# Tuning a nanobody against a Fibrobacter DUF374 protein

The starting design is a nanobody that sits mainly on loops of its target, a DUF374 domain-containing protein from an uncultured Fibrobacter species. Every structure and outcome here is a prediction, with no binding measurements behind it.

Target sequence: MASLWIKSLRVKLKTPDSFSPGILGIWHRDLLAATAAFKNWGVHAFISESGDGEIFATLAQQFGYIVTRGSSSHGASNIRHILDALQQGHFAGMALDGPRGPALQIKPGSLWLSQKSNRPLWMVSARYGAHFTLKTWDKFILPLPLTSIDIEIKYL

Starting nanobody: QVQLQESGGGLVQAGGSLRLSCAASGRTSSIYQMGWFRQAPGKEREFVATVLFDDNLKVYADFVKGRFTLSRDNAKNMVYLQMNSLKPEDTAVYYCGATLSGRLRLSAGEYDYWGQGTQVTVSS

Structure prediction before any mutation:
């Protein structure tokens, strides 16, 4: 059911003139839109080891993401896998505001990863047609089936 | 069965420009993606630029830094790489590659068909 929902979304993607493999930084609230937008890109996604993270990891794998799980206790060793992928010329993806927020505040992890890998950090923004916004810390956005989503990627 | 033929290589001074072309023939309707790779002596084949045919998504290697522009002409089954502001470090054999895969491919080992290569030499 979630698979059909994501496939129904009408994504329009605008990339910068010099778009290269690097880190796709996304707000936590936009994770569903991102899943639709970057499906089958082979993006290396860094996803928390929480129960909600496990559900999202399973969904992302169905859409061609390569998932690396991490927690505060294992984060340092698992981030090495993401660094290796970036250095090999792949895309990586992570939430800018981390797994627990605060919402819309960039955590240092994505900036550190960009500096360490010497790869660009791309800011992903989403504009939605019909949608709901959940009453959660991140104000998570649920796009309605068949709605349009405009994705814009800019250098951060 | 897809055949690729590159052209447009040559010798140019640093700061100059070249335009590479890749002509695709055969079962071109099955191509999902075409791209350019380069190989300097003693080095592995390195990703330069690619275009995904379904949505015209273009991805460039970081070292390109806006100097190269990839374009395509669907009517002629052609992909072009306009290379500006060339540096001696850009000296390599440039290969056109194609894949029938339905996924974005950025590694040489993931491409199914290759041209013969065209030499680009940038003198200082």

Numbering is sequential along each chain rather than by antibody convention. In the nanobody's CDR2, L57 rests on target F19 and W41, and V59 on target P21 and F91. Framework Y60 makes a backbone-to-backbone hydrogen bond with target F19, while the backbone of G66 bonds to target S18. In CDR3, R103 lies against target N40, L104 pairs its backbone with that of N40 and touches target W41 and F91, and L106 also meets F91.

Each step applies its swaps to the current lead, the best nanobody so far.

## Step 1: R103→Q and L106→F

What happens when CDR3 takes R103→Q and L106→F? The pair is predicted to strengthen binding and becomes the current lead. Q103 keeps the contact with target N40, adds G42 and hydrogen-bonds to the backbone of G64. F106 spans target P21 and F91, where leucine reached only F91, although L104 loses its own F91 contact. A neutral amide suits exposed backbone and a ring suits a nonpolar patch, so either swap may contribute.

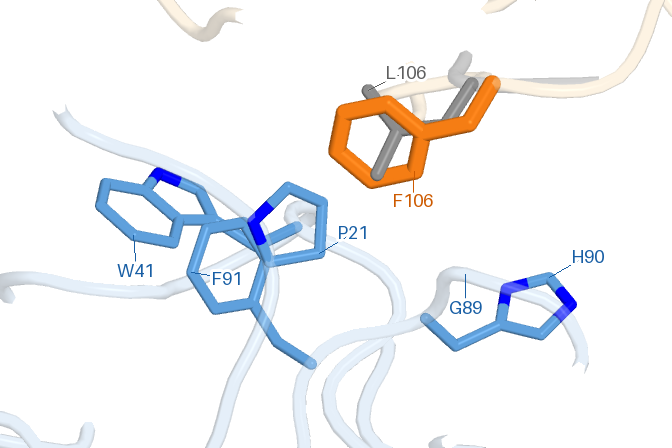
L106→F near target P21 and F91, with the old side chain gray, the new one orange and target residues blue. The close-ups each come from a single predicted structure, whose polar contacts are dashed; some don't hold up in repeat predictions, and the text doesn't count them.

## Step 2: L57→V and F106→T

How do L57→V in CDR2 and F106→T in CDR3 fare? This design scores above the current lead and replaces it. V57 retains target F19 and W41 and adds L13 and T15, perhaps because a compact side chain sits closer. T106 trades target P21 and F91 for a hydrogen bond to the backbone of G89. The new contacts seem to outweigh the losses, which include Q103's bond to target G64.

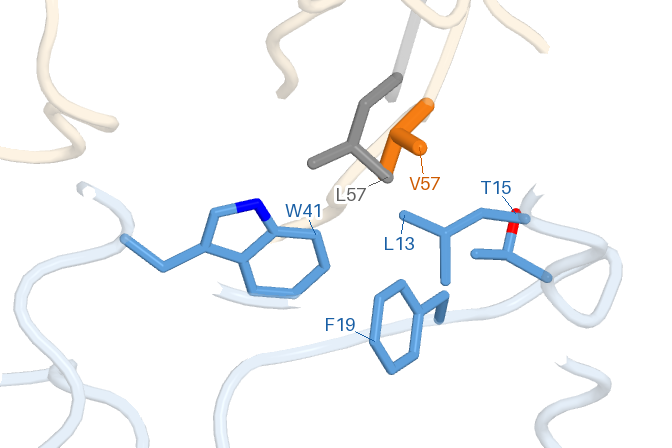
L57→V among target L13, T15, F19 and W41.

## Step 3: Y32→F, L52→N, G102→V and Q103→D

What follows from Y32→F, L52→N, G102→V and Q103→D together? The variant is predicted to bind far worse. In the current lead, Y32 of CDR1 and G102 graze target N40, Q103 lies against it, and L52 of CDR2 rests on target W41. The variant cannot be placed reliably, so no culprit emerges, though losing both a nonpolar contact and glycine's flexibility could be costly.

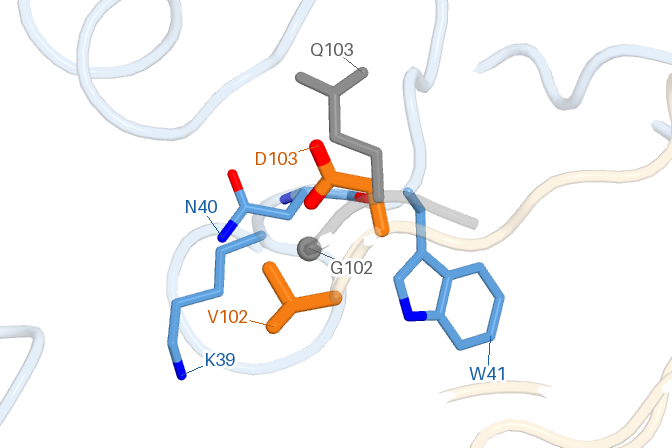
Q103→D and G102→V laid onto the earlier pose, by target K39, N40 and W41.

## Step 4: D55→W and G102→D

Where do D55→W in CDR2 and G102→D in CDR3 leave the design? They are predicted to be very damaging. D55 only brushes target L13, as G102 does N40, and the variant's position is uncertain. Tryptophan may be too bulky, or aspartate may distort CDR3.

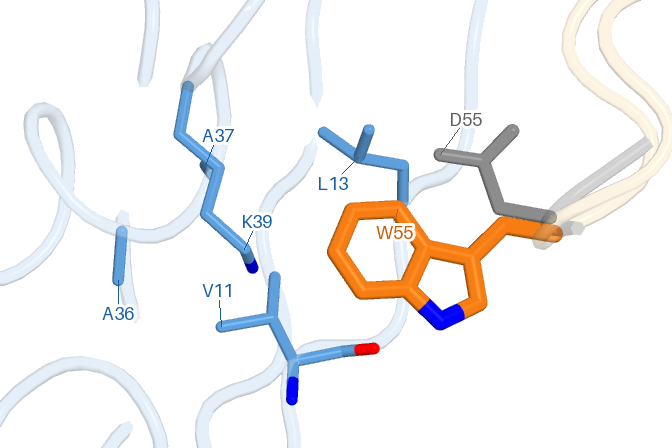
D55→W laid onto the earlier pose, near target V11, L13 and K39.

## Step 5: L52→F and V57→S

How does CDR2 respond to L52→F and V57→S? The result scores far below the current lead, with no dependable binding arrangement. Both original residues touch target W41, and V57 also covers L13, T15 and F19. Small, polar serine is probably a poor cover for that largely nonpolar surface, though the larger ring at 52 may share the blame.

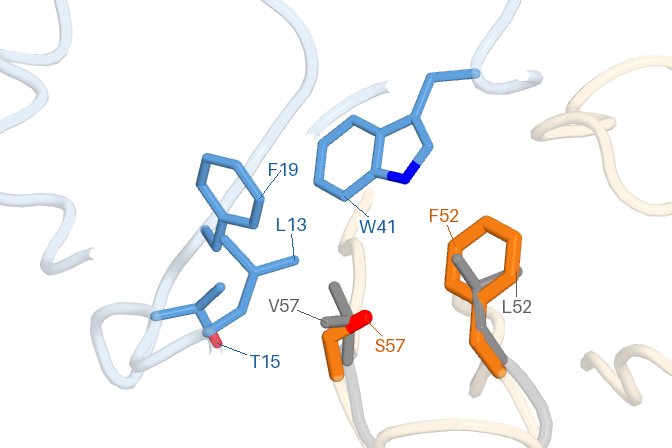
V57→S and L52→F laid onto the earlier pose, by target L13, T15, F19 and W41.

## Step 6: Y32→N and L52→R

What comes of Y32→N in CDR1 with L52→R in CDR2? Binding is predicted to weaken sharply. The swaps remove a ring near target N40 and a leucine on target W41. With no trustworthy model of the complex, neither replacement can be judged separately.

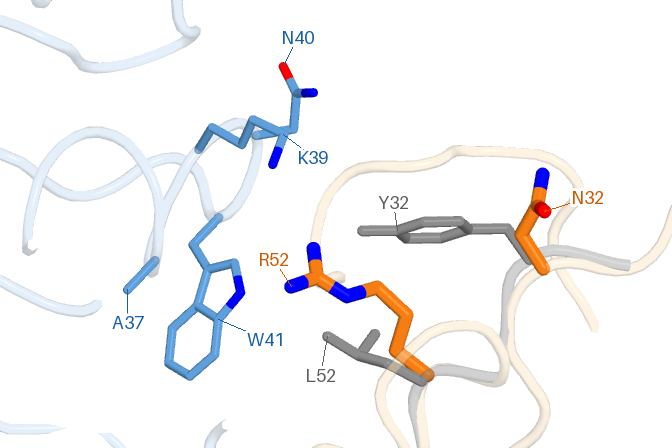
L52→R and Y32→N laid onto the earlier pose, near target K39, N40 and W41.

## Step 7: V59→S and Q103→Y

What is the effect of V59→S in CDR2 and Q103→Y in CDR3? The design is predicted to bind far worse, and its placement is unresolved. In the current lead, V59 nestles among target F19, S20, P21 and F91, a patch serine would probably fill poorly. Tyrosine may also be awkward where Q103 meets target N40.

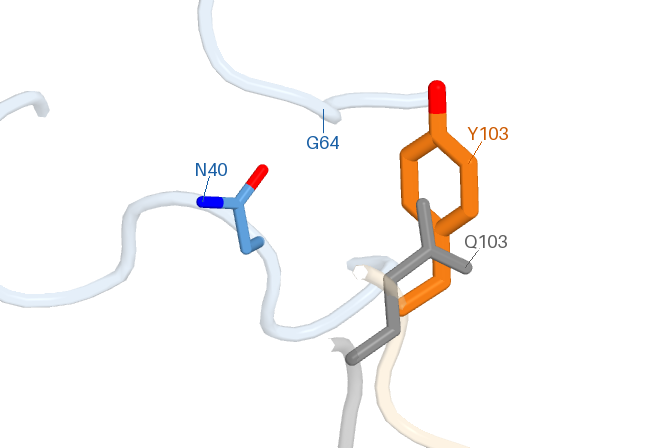
Q103→Y beside target N40 and G64.

## Step 8: V59→M and L104→S

How do V59→M in CDR2 and L104→S in CDR3 compare with the current lead? They score far below it. M59 keeps target F19 and F91 but loses S20 and P21. S104 still touches target W41, but its backbone bond moves from N40 to W41. D55 settles against target L13, yet the poorer fit at 59 and the shifted backbone pairing plausibly matter more.

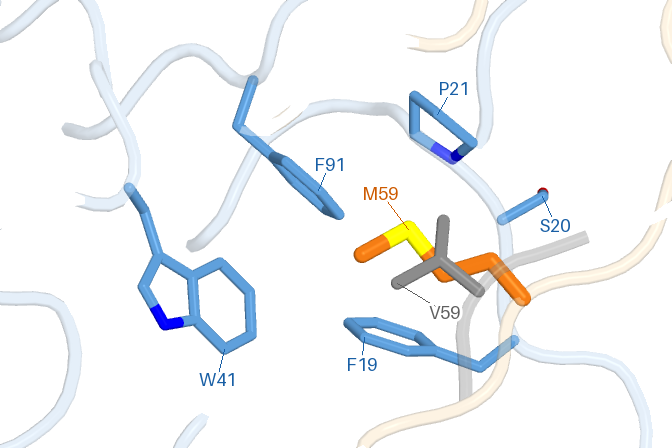
V59→M among target F19, S20, P21 and F91.

## Step 9: Y32→A and L52→V

What happens with Y32→A in CDR1 and L52→V in CDR2? The pair is predicted to be highly damaging, and the model finds no convincing fit. Both side chains shrink, which could leave gaps by target N40 and W41 or deprive the nanobody's loops of support.

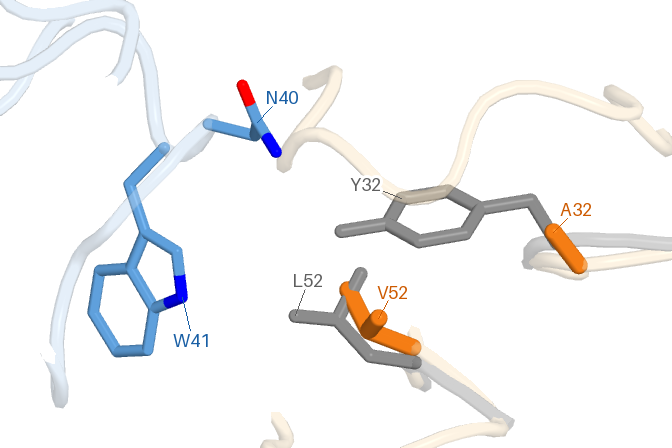
L52→V and Y32→A laid onto the earlier pose, by target N40 and W41.

## Step 10: G102→N, Q103→L, L104→A and T106→L

How does CDR3 take G102→N, Q103→L, L104→A and T106→L? The set is predicted to weaken binding. Positions 102 to 104 keep their contacts with target N40 and W41, and D55 gains target L13. L106 reaches target P21 and F91 but gives up the hydrogen bond to G89. That trade, or alanine's smaller surface against W41, may account for the decline.

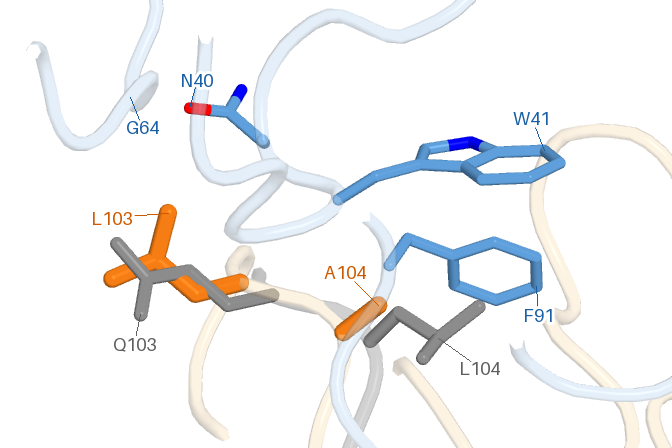
L104→A and Q103→L near target N40, W41, G64 and F91.

## Step 11: L104→I and T106→L

What do L104→I and T106→L do in CDR3? This variant scores below the current lead. I104 preserves the backbone pairing with target N40 and the contact with W41, while L106 exchanges the bond to target G89 for contact with F91. Leucine at 106 has now appeared in two weaker variants, suggesting it does not repay the lost bond, though position 104 changes in both.

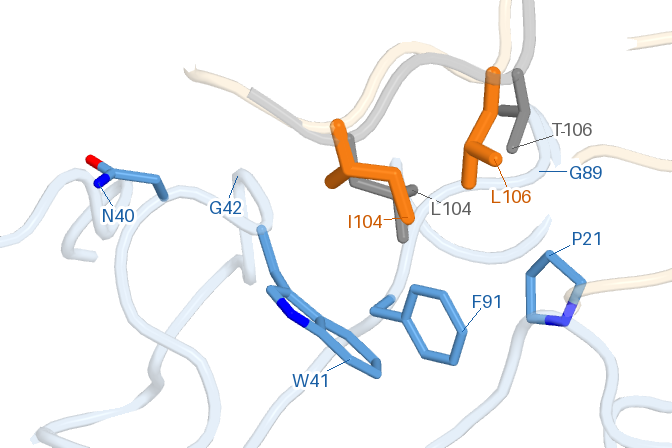
L104→I and T106→L by target N40, W41, G89 and F91.

## Step 12: Y32→P and K58→R

What results from Y32→P in CDR1 and K58→R in CDR2? The design is predicted to bind far worse and has no credible bound position. Y32 only skims target N40, and K58 target T15 and F19, so contacts explain little. Since arginine keeps the charge, proline's constraint on CDR1 is the likelier cause.

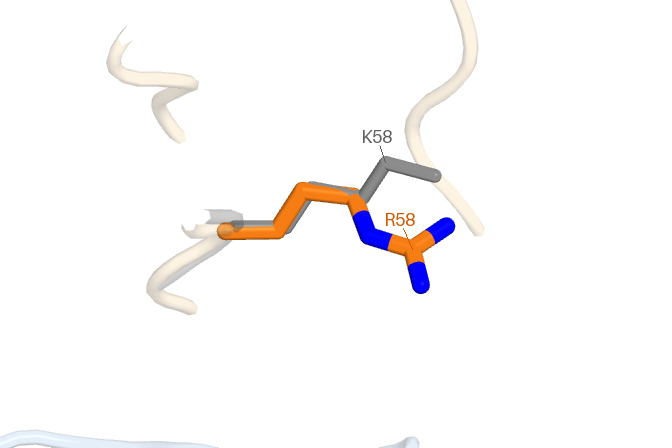
K58→R laid onto the earlier pose, with no target residue close enough to draw.

## Step 13: D55→V, Q103→R, L104→Y and T106→I

How do D55→V, Q103→R, L104→Y and T106→I perform together? They are predicted to weaken binding greatly. V55 gains a firmer contact with target L13, and Y104 adds F91 while keeping N40 and W41. However, R103 only grazes target N40, G42 and G64, and I106 touches G89 without bonding to it. The added nonpolar contact apparently fails to compensate.

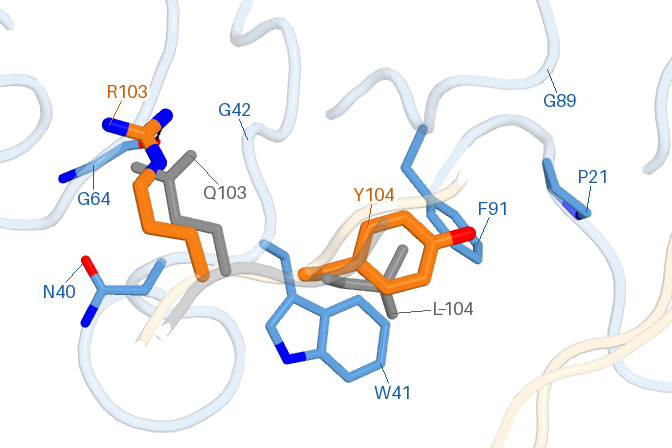
L104→Y and Q103→R near target N40, W41, G64 and F91.

## Step 14: L52→R, V57→L, G102→E and T106→F

What follows from L52→R, V57→L, G102→E and T106→F? The combination is predicted to be advantageous and becomes the current lead. R52 trades contact with target W41 for hydrogen bonds to the backbone of K39 and N40, and E102 bonds to N40, which glycine hardly reached. L57 lets go of target L13 and T15, F106 exchanges G89 for P21 and F91, and Q103 regains its bond to G64.

Positions 57 and 106 are back as they were after step 1, so the advance over that design belongs jointly to R52 and E102. Arginine is well suited to donating bonds to backbone carbonyls. Its poor showing in step 6 may therefore reflect Y32→N or the absence of these partner swaps.

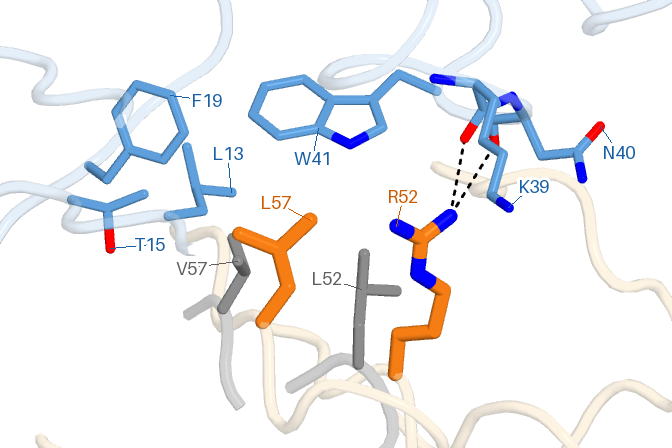
V57→L and L52→R by target F19, K39, N40 and W41.

## Step 15: L104→F and F106→Y

How does CDR3 fare with L104→F and F106→Y? The variant is predicted to bind worse. F104 keeps leucine's contacts. Y106 bonds to the backbone of target W41 and F91 and rests on H90 and F91, leaving P21, while L57 gains target T15. But R52 loses its bonds to target K39 and N40, and Q103 its bond to G64, suggesting that the larger side chains displace the polar network.

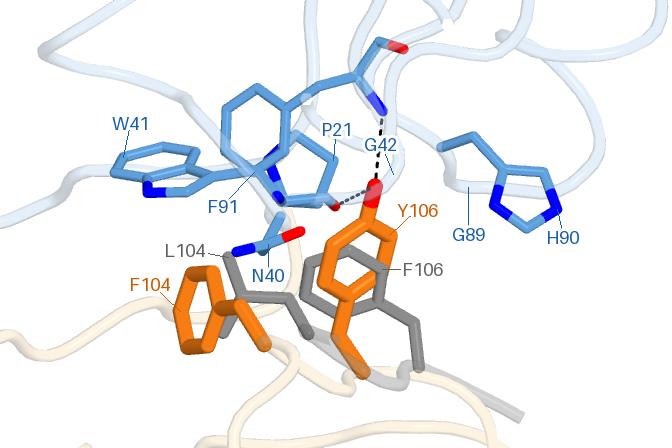
F106→Y and L104→F among target P21, W41, H90 and F91.

## Step 16: R52→E and L57→M

What do R52→E and L57→M do in CDR2? The pair scores far below the current lead. M57 keeps target F19 and W41, but E52 finds no lasting partner, probably because a carboxylate cannot donate the bonds arginine made to the backbone of target K39 and N40. Q103 also loses its bond to target G64, and F106 slips off P21.

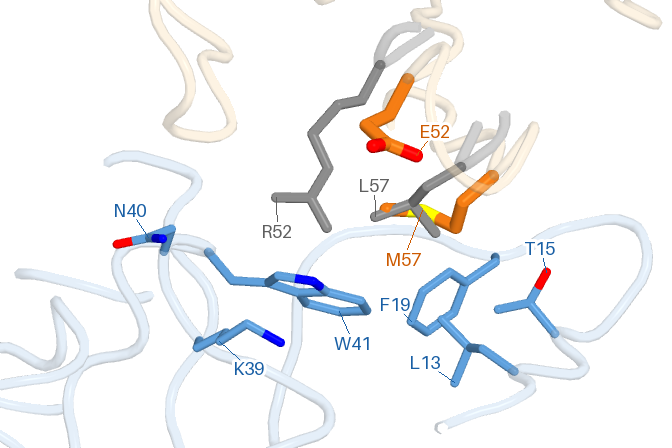
L57→M and R52→E near target F19, K39, N40 and W41.

## The best design overall

The step 14 design carries L52→R, G102→E, R103→Q and L106→F relative to the start. It is predicted to bind far better than that nanobody, with a confidently modelled interface.

Final nanobody: QVQLQESGGGLVQAGGSLRLSCAASGRTSSIYQMGWFRQAPGKEREFVATVRFDDNLKVYADFVKGRFTLSRDNAKNMVYLQMNSLKPEDTAVYYCGATLSEQLRFSAGEYDYWGQGTQVTVSS

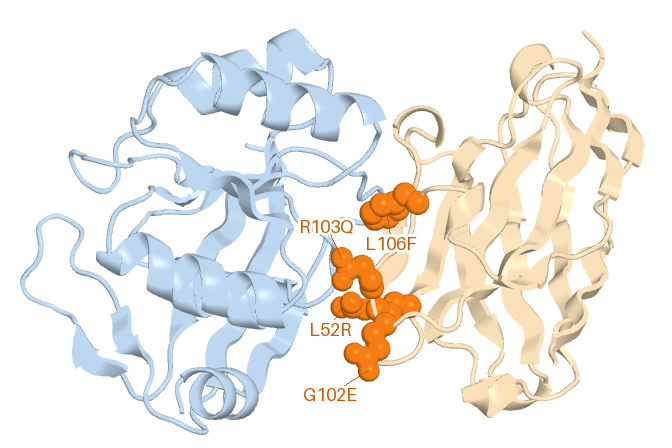
The final complex, with the target pale blue, the nanobody pale orange and side chains that differ from the start as orange spheres.

## What this target wants from a binder

The predictions favor polar partners for the target's loops at K39, N40 and G64: a long hydrogen-bond donor such as R52, paired with E102, and the neutral amide of Q103. They also favor keeping the backbone bonds from nanobody Y60, G66 and L104 to target F19, S18 and N40.

Target F19, P21, W41 and F91 call for well-fitted nonpolar side chains: leucine or valine at nanobody position 57, valine at 59, leucine at 104 and phenylalanine at 106. Threonine at 106, bonding to target G89, is an alternative when paired with V57.

The predictions argue against glutamate at 52, serine at 57 or 59, and extra bulk in CDR3 that costs hydrogen bonds elsewhere. Every variant replacing Y32, D55, V59 or L104 also scores lower. Because swaps always come in combination, these are cautions rather than verdicts on single residues.